# Designing a minibinder against an Actinomycetes protein

The binder covers a surface near the C-terminus of its target, an unannotated protein (possibly a single domain) from an Actinomycetes bacterium. Two helical segments and a loop form a patch of small and aliphatic side chains, bordered by acidic residues and accessible backbone groups.

Target sequence: MVDTDGQWFLYGRSDEAINVAGKRLGPSEVESVLVSDPAVAEAATVGVPHETKGEAVWCFWVPVDPEGEDVSPRLRELVAAELGRPFAPSRVVRVPALPKTRSAKILRRAVRAVAIGEDPGDLSSAENPESLEAIAQAIAASDQ

Starting binder, 63 residues: SEEERRLLKEFYPKFKEAVKRGYTEKELFSLLFNFLKENGFNPYSKKYFRLYRKMLRRARKEQ

Predicted starting complex, target first:
Amino acid sequence: MVDTDGQWFLYGRSDEAINVAGKRLGPSEVESVLVSDPAVAEAATVGVPHETKGEAVWCFWVPVDPEGEDVSPRLRELVAAELGRPFAPSRVVRVPALPKTRSAKILRRAVRAVAIGEDPGDLSSAENPESLEAIAQAIAASDQ
Amino acid sequence: SEEERRLLKEFYPKFKEAVKRGYTEKELFSLLFNFLKENGFNPYSKKYFRLYRKMLRRARKEQ
């Protein structure tokens, strides 16, 4: 799948793109696939530094039903099927919430900071800053 | 650091007692998270995620 250069300045910032093994991936493309699954209420996709691929794709999803099955393996396969195997997420993590602004914009930078083990910084713009501790806990639990 | 290790050694008995009292995994994680934050460490650092898992395993075996 070949990236088309002519539309980068119109549809997205290059600092949001994830570089996976030399290919560009938009986080919103992955998130659209994830939310097409009826179990998924919200999703966030971030790139995490990877020793050999440039970046690895990590996905976080909020279930429609908190008591429902953890379908993370199904979601990983869904992304691989829809976008191609090179873009299969290396991690798909169920979380109770995602950090958002008052206008409901997901704070991907804060999520990425937690994913790479960095302090997410000033969270005064987040309506639900406690979600980042919960994301850290979900990551810690899934690492074995 | 040396101070970090000393503080975590002093912390562990409190964590172990919380495990004994039946705290949930969310509560146990929050206990370490807040301790690190209060002592000026970055609680999001991945080394503390590994530490959390090791402390939990150890405390459960010692019950």

The binder's second helix places F29, S30 and F33 around target E133. In the following loop, N42 and Y44 meet the target's loop, with Y44 also reaching the helices beside it. The third helix contributes K46, F49 and R53, spanning the target from A115 to D143.

All structures and outcomes here are computed, with each change judged from a predicted interface rather than by experiment. Every mutant is made from, and compared with, the best design so far. Substitutions are always in the binder.

## F33Y, K46S and F49K

Binder F33 rests against target E133, K46 touches I116 and hydrogen bonds to the A115 backbone, and F49 covers A136, I139 and A140. With all three replaced, predicted binding is much weaker, and the binder cannot be placed reliably. A charged lysine on a nonpolar patch is a plausible cause, although the substitutions cannot be separated here.

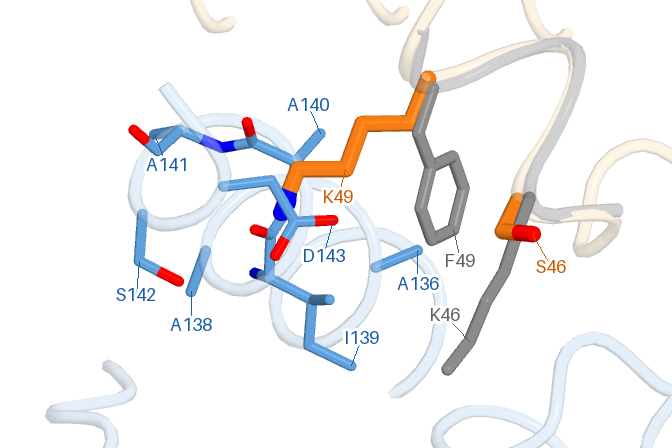
F49K and K46S laid onto the earlier design's pose near target A136, I139 and A140, with old side chains gray, new ones orange and target residues blue. Dashes in these pictures mark polar contacts in a single prediction; the description keeps to bonds found in a majority of the models.

## F49L

This mutant changes only the phenylalanine over target A136, I139 and A140. Predicted affinity is higher, and F49L is carried forward. Leucine keeps I139 and A140 but gives up A136, while binder F29 loses A140. The gain therefore seems to reflect fit rather than coverage: a smaller side chain that is still hydrophobic may let the helices settle together more comfortably.

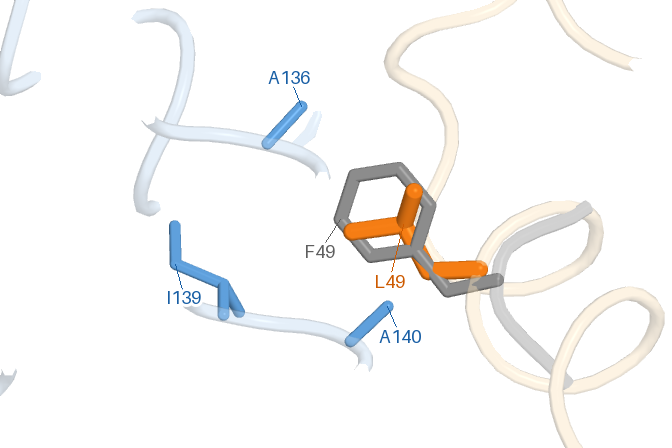
F49L with target A136, I139 and A140.

## S30K

Binder S30 hydrogen bonds to target E133. Lysine in its place is computed to be strongly unfavorable. It lies against E133 but forms neither a hydrogen bond nor a salt bridge. Opposite charges do not guarantee a good pairing, and the short serine probably positions its donor where a long side chain cannot.

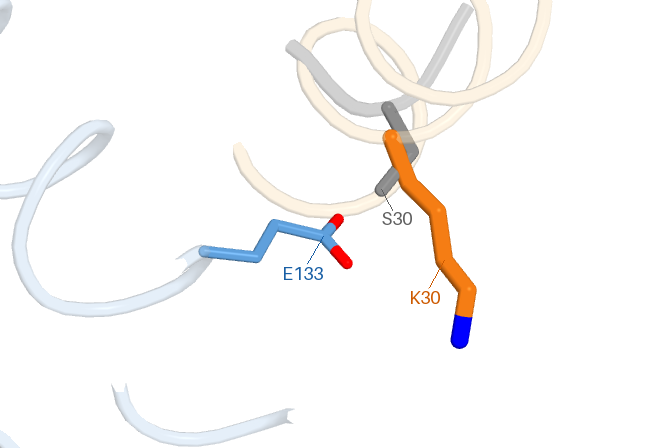
S30K with target E133.

## R53K

Binder R53 now contacts target A140, D143 and Q144, forming a salt bridge with D143. Exchanging it for lysine leaves predicted affinity about the same, and arginine stays. Lysine still touches A140 and D143 and hydrogen bonds to the D143 backbone. That bond, along with the retained positive charge, may compensate for the lost salt bridge.

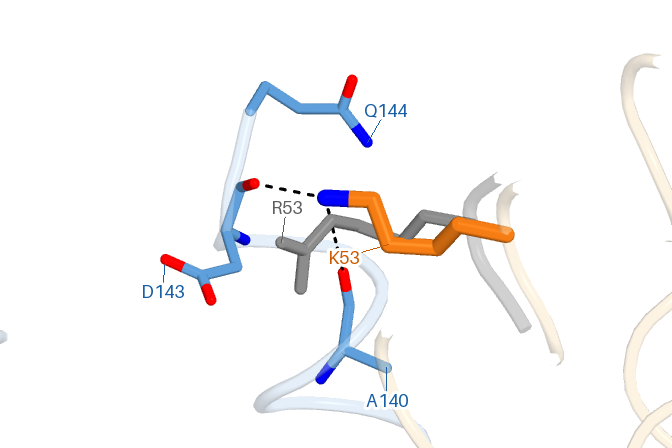
R53K with target A140, D143 and Q144.

## E25K, K26H and L49I

Binder E25 and K26 only graze target Q137, whereas L49 sits on I139 and A140. Predicted binding is far weaker for this mutant, which has no dependable docked structure. Isoleucine branches close to the backbone and may fit the helix less well than leucine, but the charge changes at 25 and 26 could also be responsible.

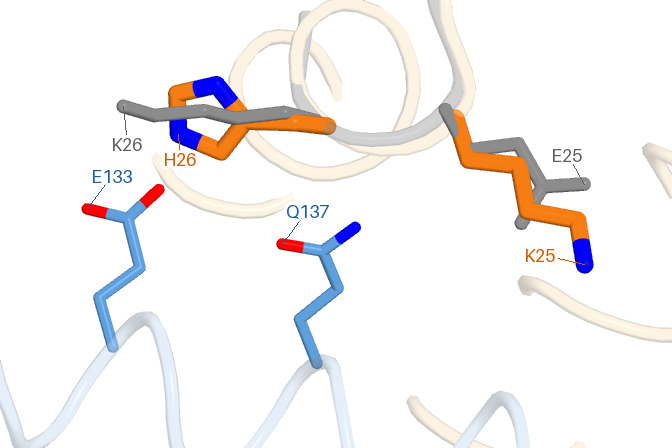
E25K and K26H laid onto the earlier design's pose near target E133 and Q137.

## Y52E

Binder Y52 makes only slight contact with target A140. Glutamate here lowers predicted affinity sharply and leaves the binder's placement uncertain. So light a contact does not explain the loss. The ring may support the binder's own fold, or a negative charge may be unwelcome near the target's acidic C-terminal end.

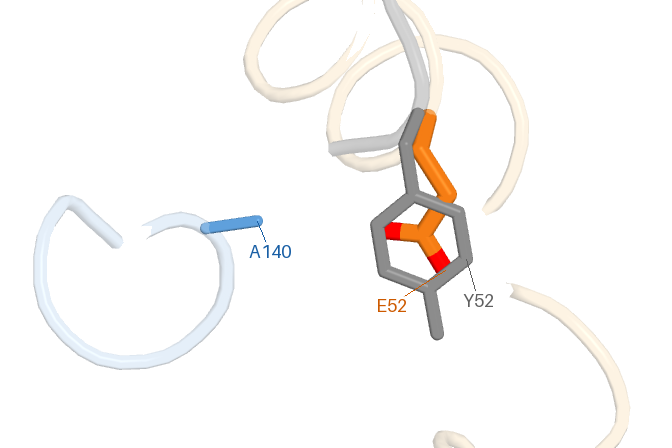
Y52E laid onto the earlier design's pose near target A140.

## K26E, K46E and R53K

Binder K26 brushes target Q137, K46 lies against I116 and G117, and R53 pairs with D143. The combination is computed to be unfavorable. E26 still brushes Q137, and K53 touches A140 and bonds to the D143 backbone, but E46 loses I116 and scarcely reaches G117. Since R53K alone is neutral, suspicion falls on the charge reversals, especially K46E, which puts a carboxylate near backbone carbonyls and the target's acidic loop.

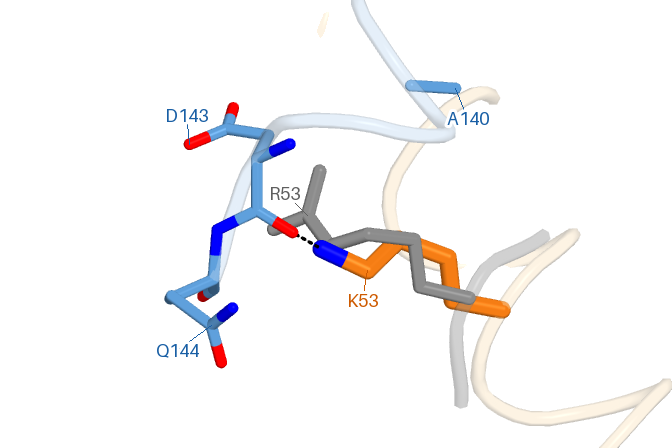
R53K with target A140, D143 and Q144.

## F33Y, S45Y and R53Q

Before substitution, binder F33 touches target E133, S45 skims G117, and R53 makes its salt bridge to D143. This mutant has much lower predicted affinity. Y33 stays on E133, and Q53 hydrogen bonds to D143 and the A140 backbone. Y45 reaches E118 and D119, while binder N42 switches from G117 to D119 and K46 trades its I116 contact for a backbone bond to G117. The bulky Y45 may push the loop out of register, though the lost charge at 53 could also matter.

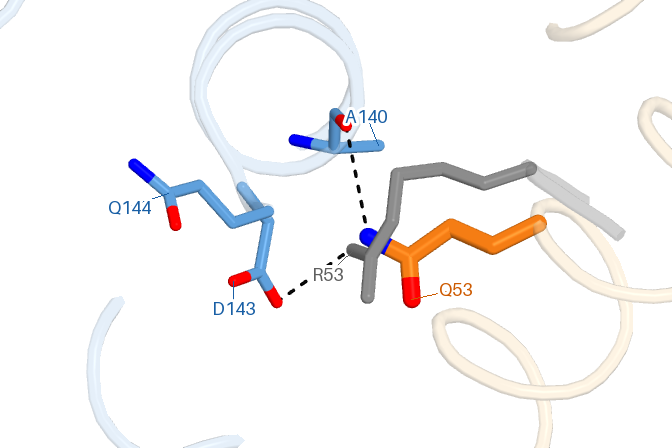
R53Q with target A140, D143 and Q144.

## F29Y, Y44L and R53Q

Binder F29 lies across target E133, A136 and Q137, Y44 nestles among V114, P120, L132 and A136, and R53 pairs with D143. Changing them together is computed to be very unfavorable, and no trustworthy complex emerges. Leucine may underfill the space that Y44 occupies, but the added hydroxyl at 29 and the neutral residue at 53 are also candidates.

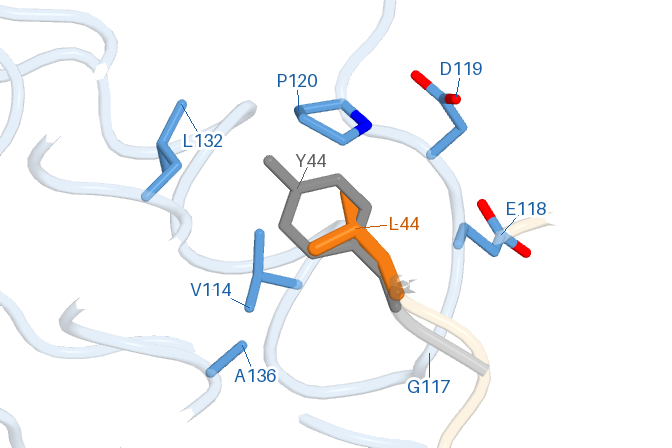
Y44L laid onto the earlier design's pose near target V114, P120, L132 and A136.

## K26R

Binder K26 sits at the rim, just within reach of target Q137. With arginine, predicted binding is weaker. R26 lightly touches A134 as well as Q137, and binder R53 loses contact with Q144. These small shifts offer no clear explanation.

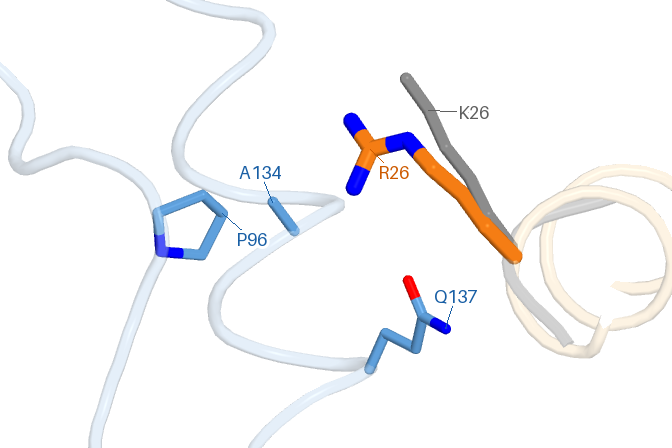
K26R with target P96, A134 and Q137.

## F33Y

Here the phenylalanine against target E133 is changed on its own. Predicted affinity is essentially unchanged, so F33 remains. Tyrosine keeps the E133 contact, suggesting that the ring does the work and the hydroxyl adds little; binder R53 again loses Q144. The losses in the earlier mutants containing F33Y thus probably come from the accompanying substitutions.

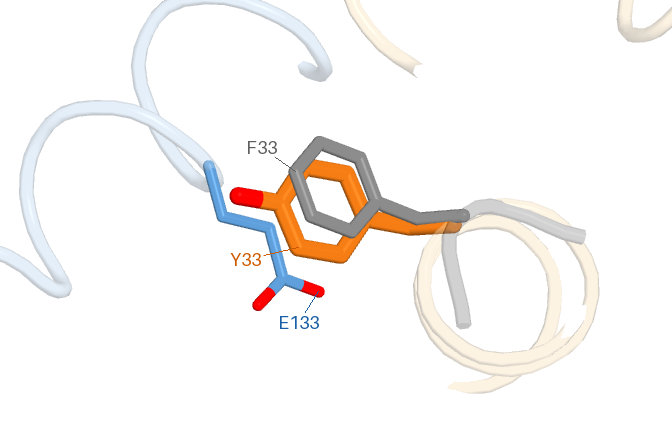
F33Y with target E133.

## K26E, S45A and K46H

Binder K26 and S45 have glancing contacts with target Q137 and G117, respectively, and K46 rests on I116 and G117. This set is computed to be favorable, and all three substitutions join F49L in the best design so far.

E26 and A45 remain peripheral. H46 keeps the lysine's contacts and adds hydrogen bonds to the backbone of A115 and G117, while binder L49 gains A136. A compact ring able to donate hydrogen bonds plausibly suits this stretch of backbone, although no mutant isolates its contribution. The presence of K26E here also makes K46E the likelier source of the earlier loss with K26E, K46E and R53K.

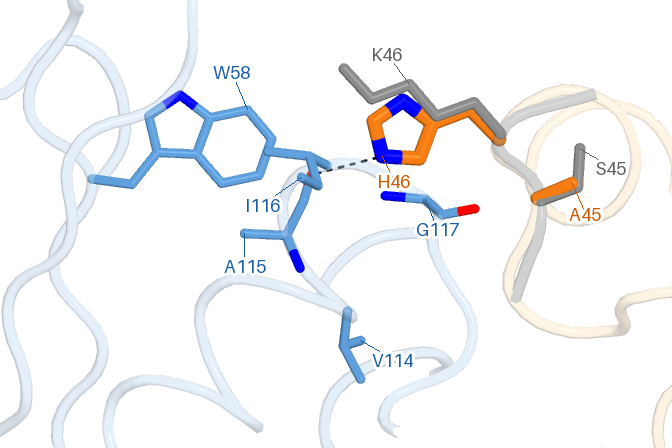
K46H and S45A with target V114, A115, I116 and G117.

## K61R

Binder K61, near the end of the third helix, has no persistent contact with the target. Arginine makes no appreciable difference to predicted binding and is not kept. It too stays clear of the target, so exchanging one positive side chain for another likely leaves the interface undisturbed.

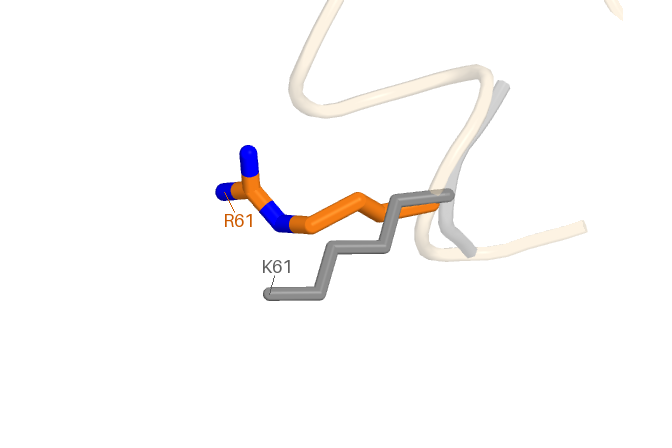
K61R, with no target residue close enough to be drawn.

## L7K

Binder L7 belongs to the first helix and does not engage the target. Predicted affinity holds level with lysine, and leucine is retained. K7 forms no lasting target contact either, which probably explains why even a new charge is tolerated.

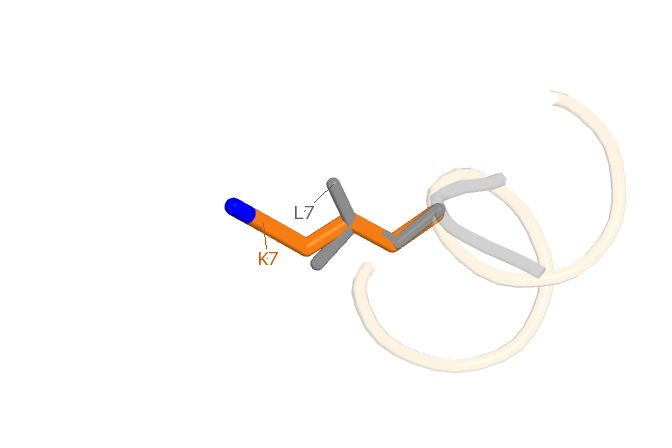
L7K, with no target residue close enough to be drawn.

## E25S, Y44F and L49Q

Binder E25 grazes target Q137, Y44 contacts V114, P120, L132 and A136, and L49 covers A136, I139 and A140. Predicted binding becomes much weaker. S25 and F44 preserve their predecessors' contacts, but Q49 loses A136 and sets a polar amide against I139 and A140. The cost of burying that amide is a reasonable explanation, though a role for the missing hydroxyl at 44, or for E25S, cannot be excluded.

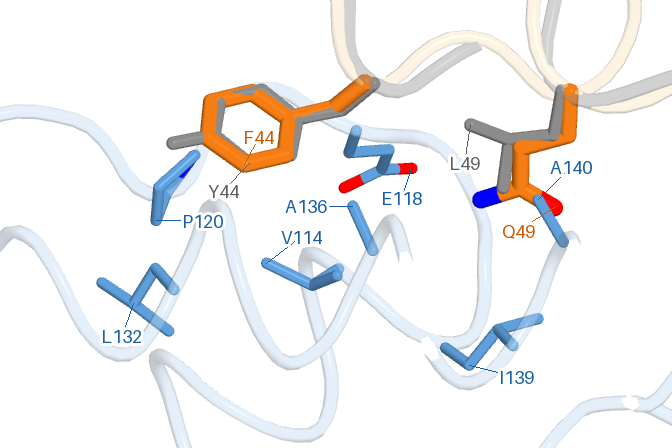
Y44F and L49Q with target V114, P120, L132, A136, I139 and A140.

## F29W, N42G and H46F

Binder F29 meets target E133, A136 and Q137, N42 hydrogen bonds to the G117 backbone, and H46 bonds to the backbone of A115 and G117. Predicted affinity falls steeply, and the model finds no convincing placement. Neither glycine nor phenylalanine offers a side-chain hydrogen bond, so the grip on the target's loop may be lost. Tryptophan might also crowd the helix.

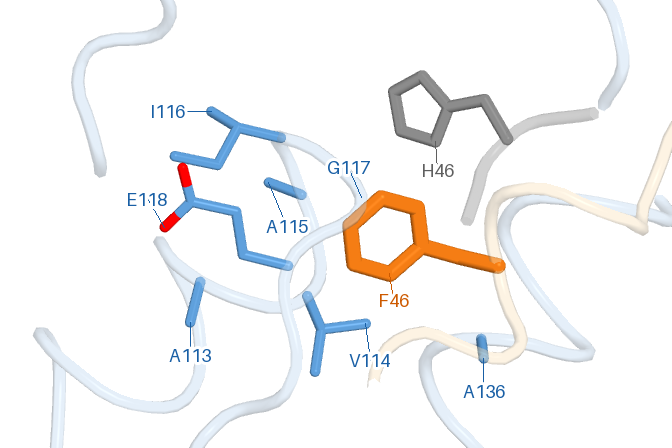
H46F laid onto the earlier design's pose near target A115, I116 and G117.

## N42I

This substitution alters only the asparagine that bonds to the target's G117 backbone. It is computed to be highly unfavorable, leaving the binding mode unresolved. Isoleucine cannot replace the amide's hydrogen bond, and its branching may distort the binder's loop. Together with the mutant containing N42G, this suggests that asparagine matters for its bond, its backbone geometry, or both.

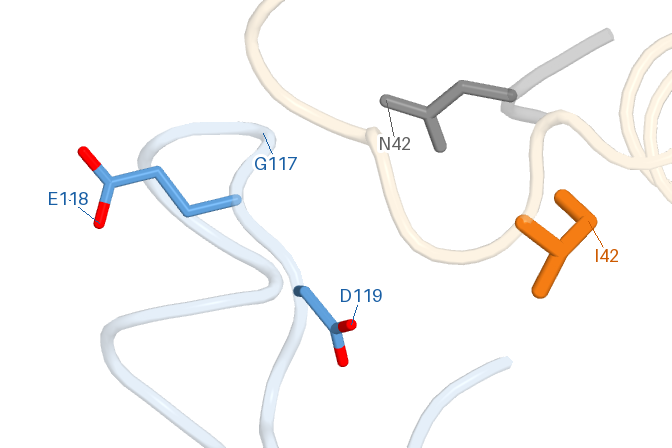
N42I with target G117, E118 and D119.

## R53H

In the best design so far, R53 contacts target A140, bonds to its backbone and forms a salt bridge with D143. Histidine gives lower predicted affinity and is not adopted. It keeps the A140 interactions and hydrogen bonds to Q144, but no longer engages D143. Since lysine is tolerated, the position appears to prefer a long, positive side chain that reaches D143.

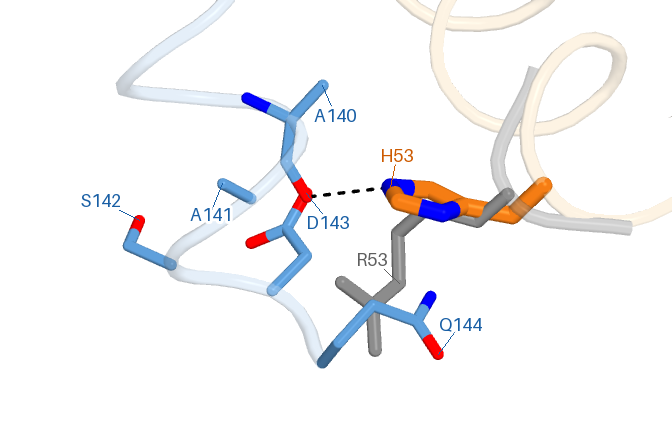
R53H with target A140, D143 and Q144.

## What the target wants from a binder

The best design overall carries K26E, S45A, K46H and F49L. Its interface is modelled with confidence, and its predicted binding is far stronger than that of the starting design.

Final binder: SEEERRLLKEFYPKFKEAVKRGYTEEELFSLLFNFLKENGFNPYAHKYLRLYRKMLRRARKEQ

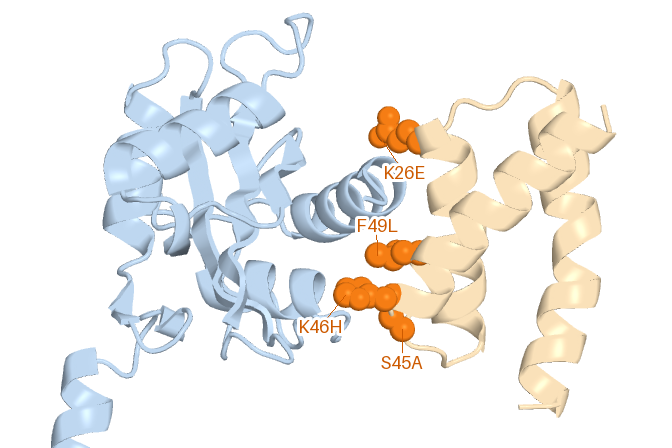
The whole final complex, with the target pale blue, the binder pale orange and side chains that differ from the start as orange spheres.

The predictions favor a hydrophobic center, with leucine preferred to phenylalanine at binder position 49, over target A136, I139 and A140. Binder F29 lies along the same target helix, and Y44 fills the space among V114, P120, L132 and A136. Both are best left in place, though they are varied only in combinations.

Around this center, the predictions favor well-placed polar groups. Target E133 takes a hydrogen bond from serine at binder position 30, beside phenylalanine or tyrosine at 33. The target backbone from A115 to G117 is met by asparagine at 42 and histidine at 46, the latter supported only together with E26 and A45. Target D143 suits arginine or lysine at 53.

The clearest substitutions to avoid are S30K, N42I and Y52E, followed by K26R and R53H. Combined mutants also caution against polar or charged residues at 49, bulk at 45 and an acid at 46. Positions 7 and 61 tolerate the changes tried, but a light contact, as at Y52, is no assurance that a position is free to vary.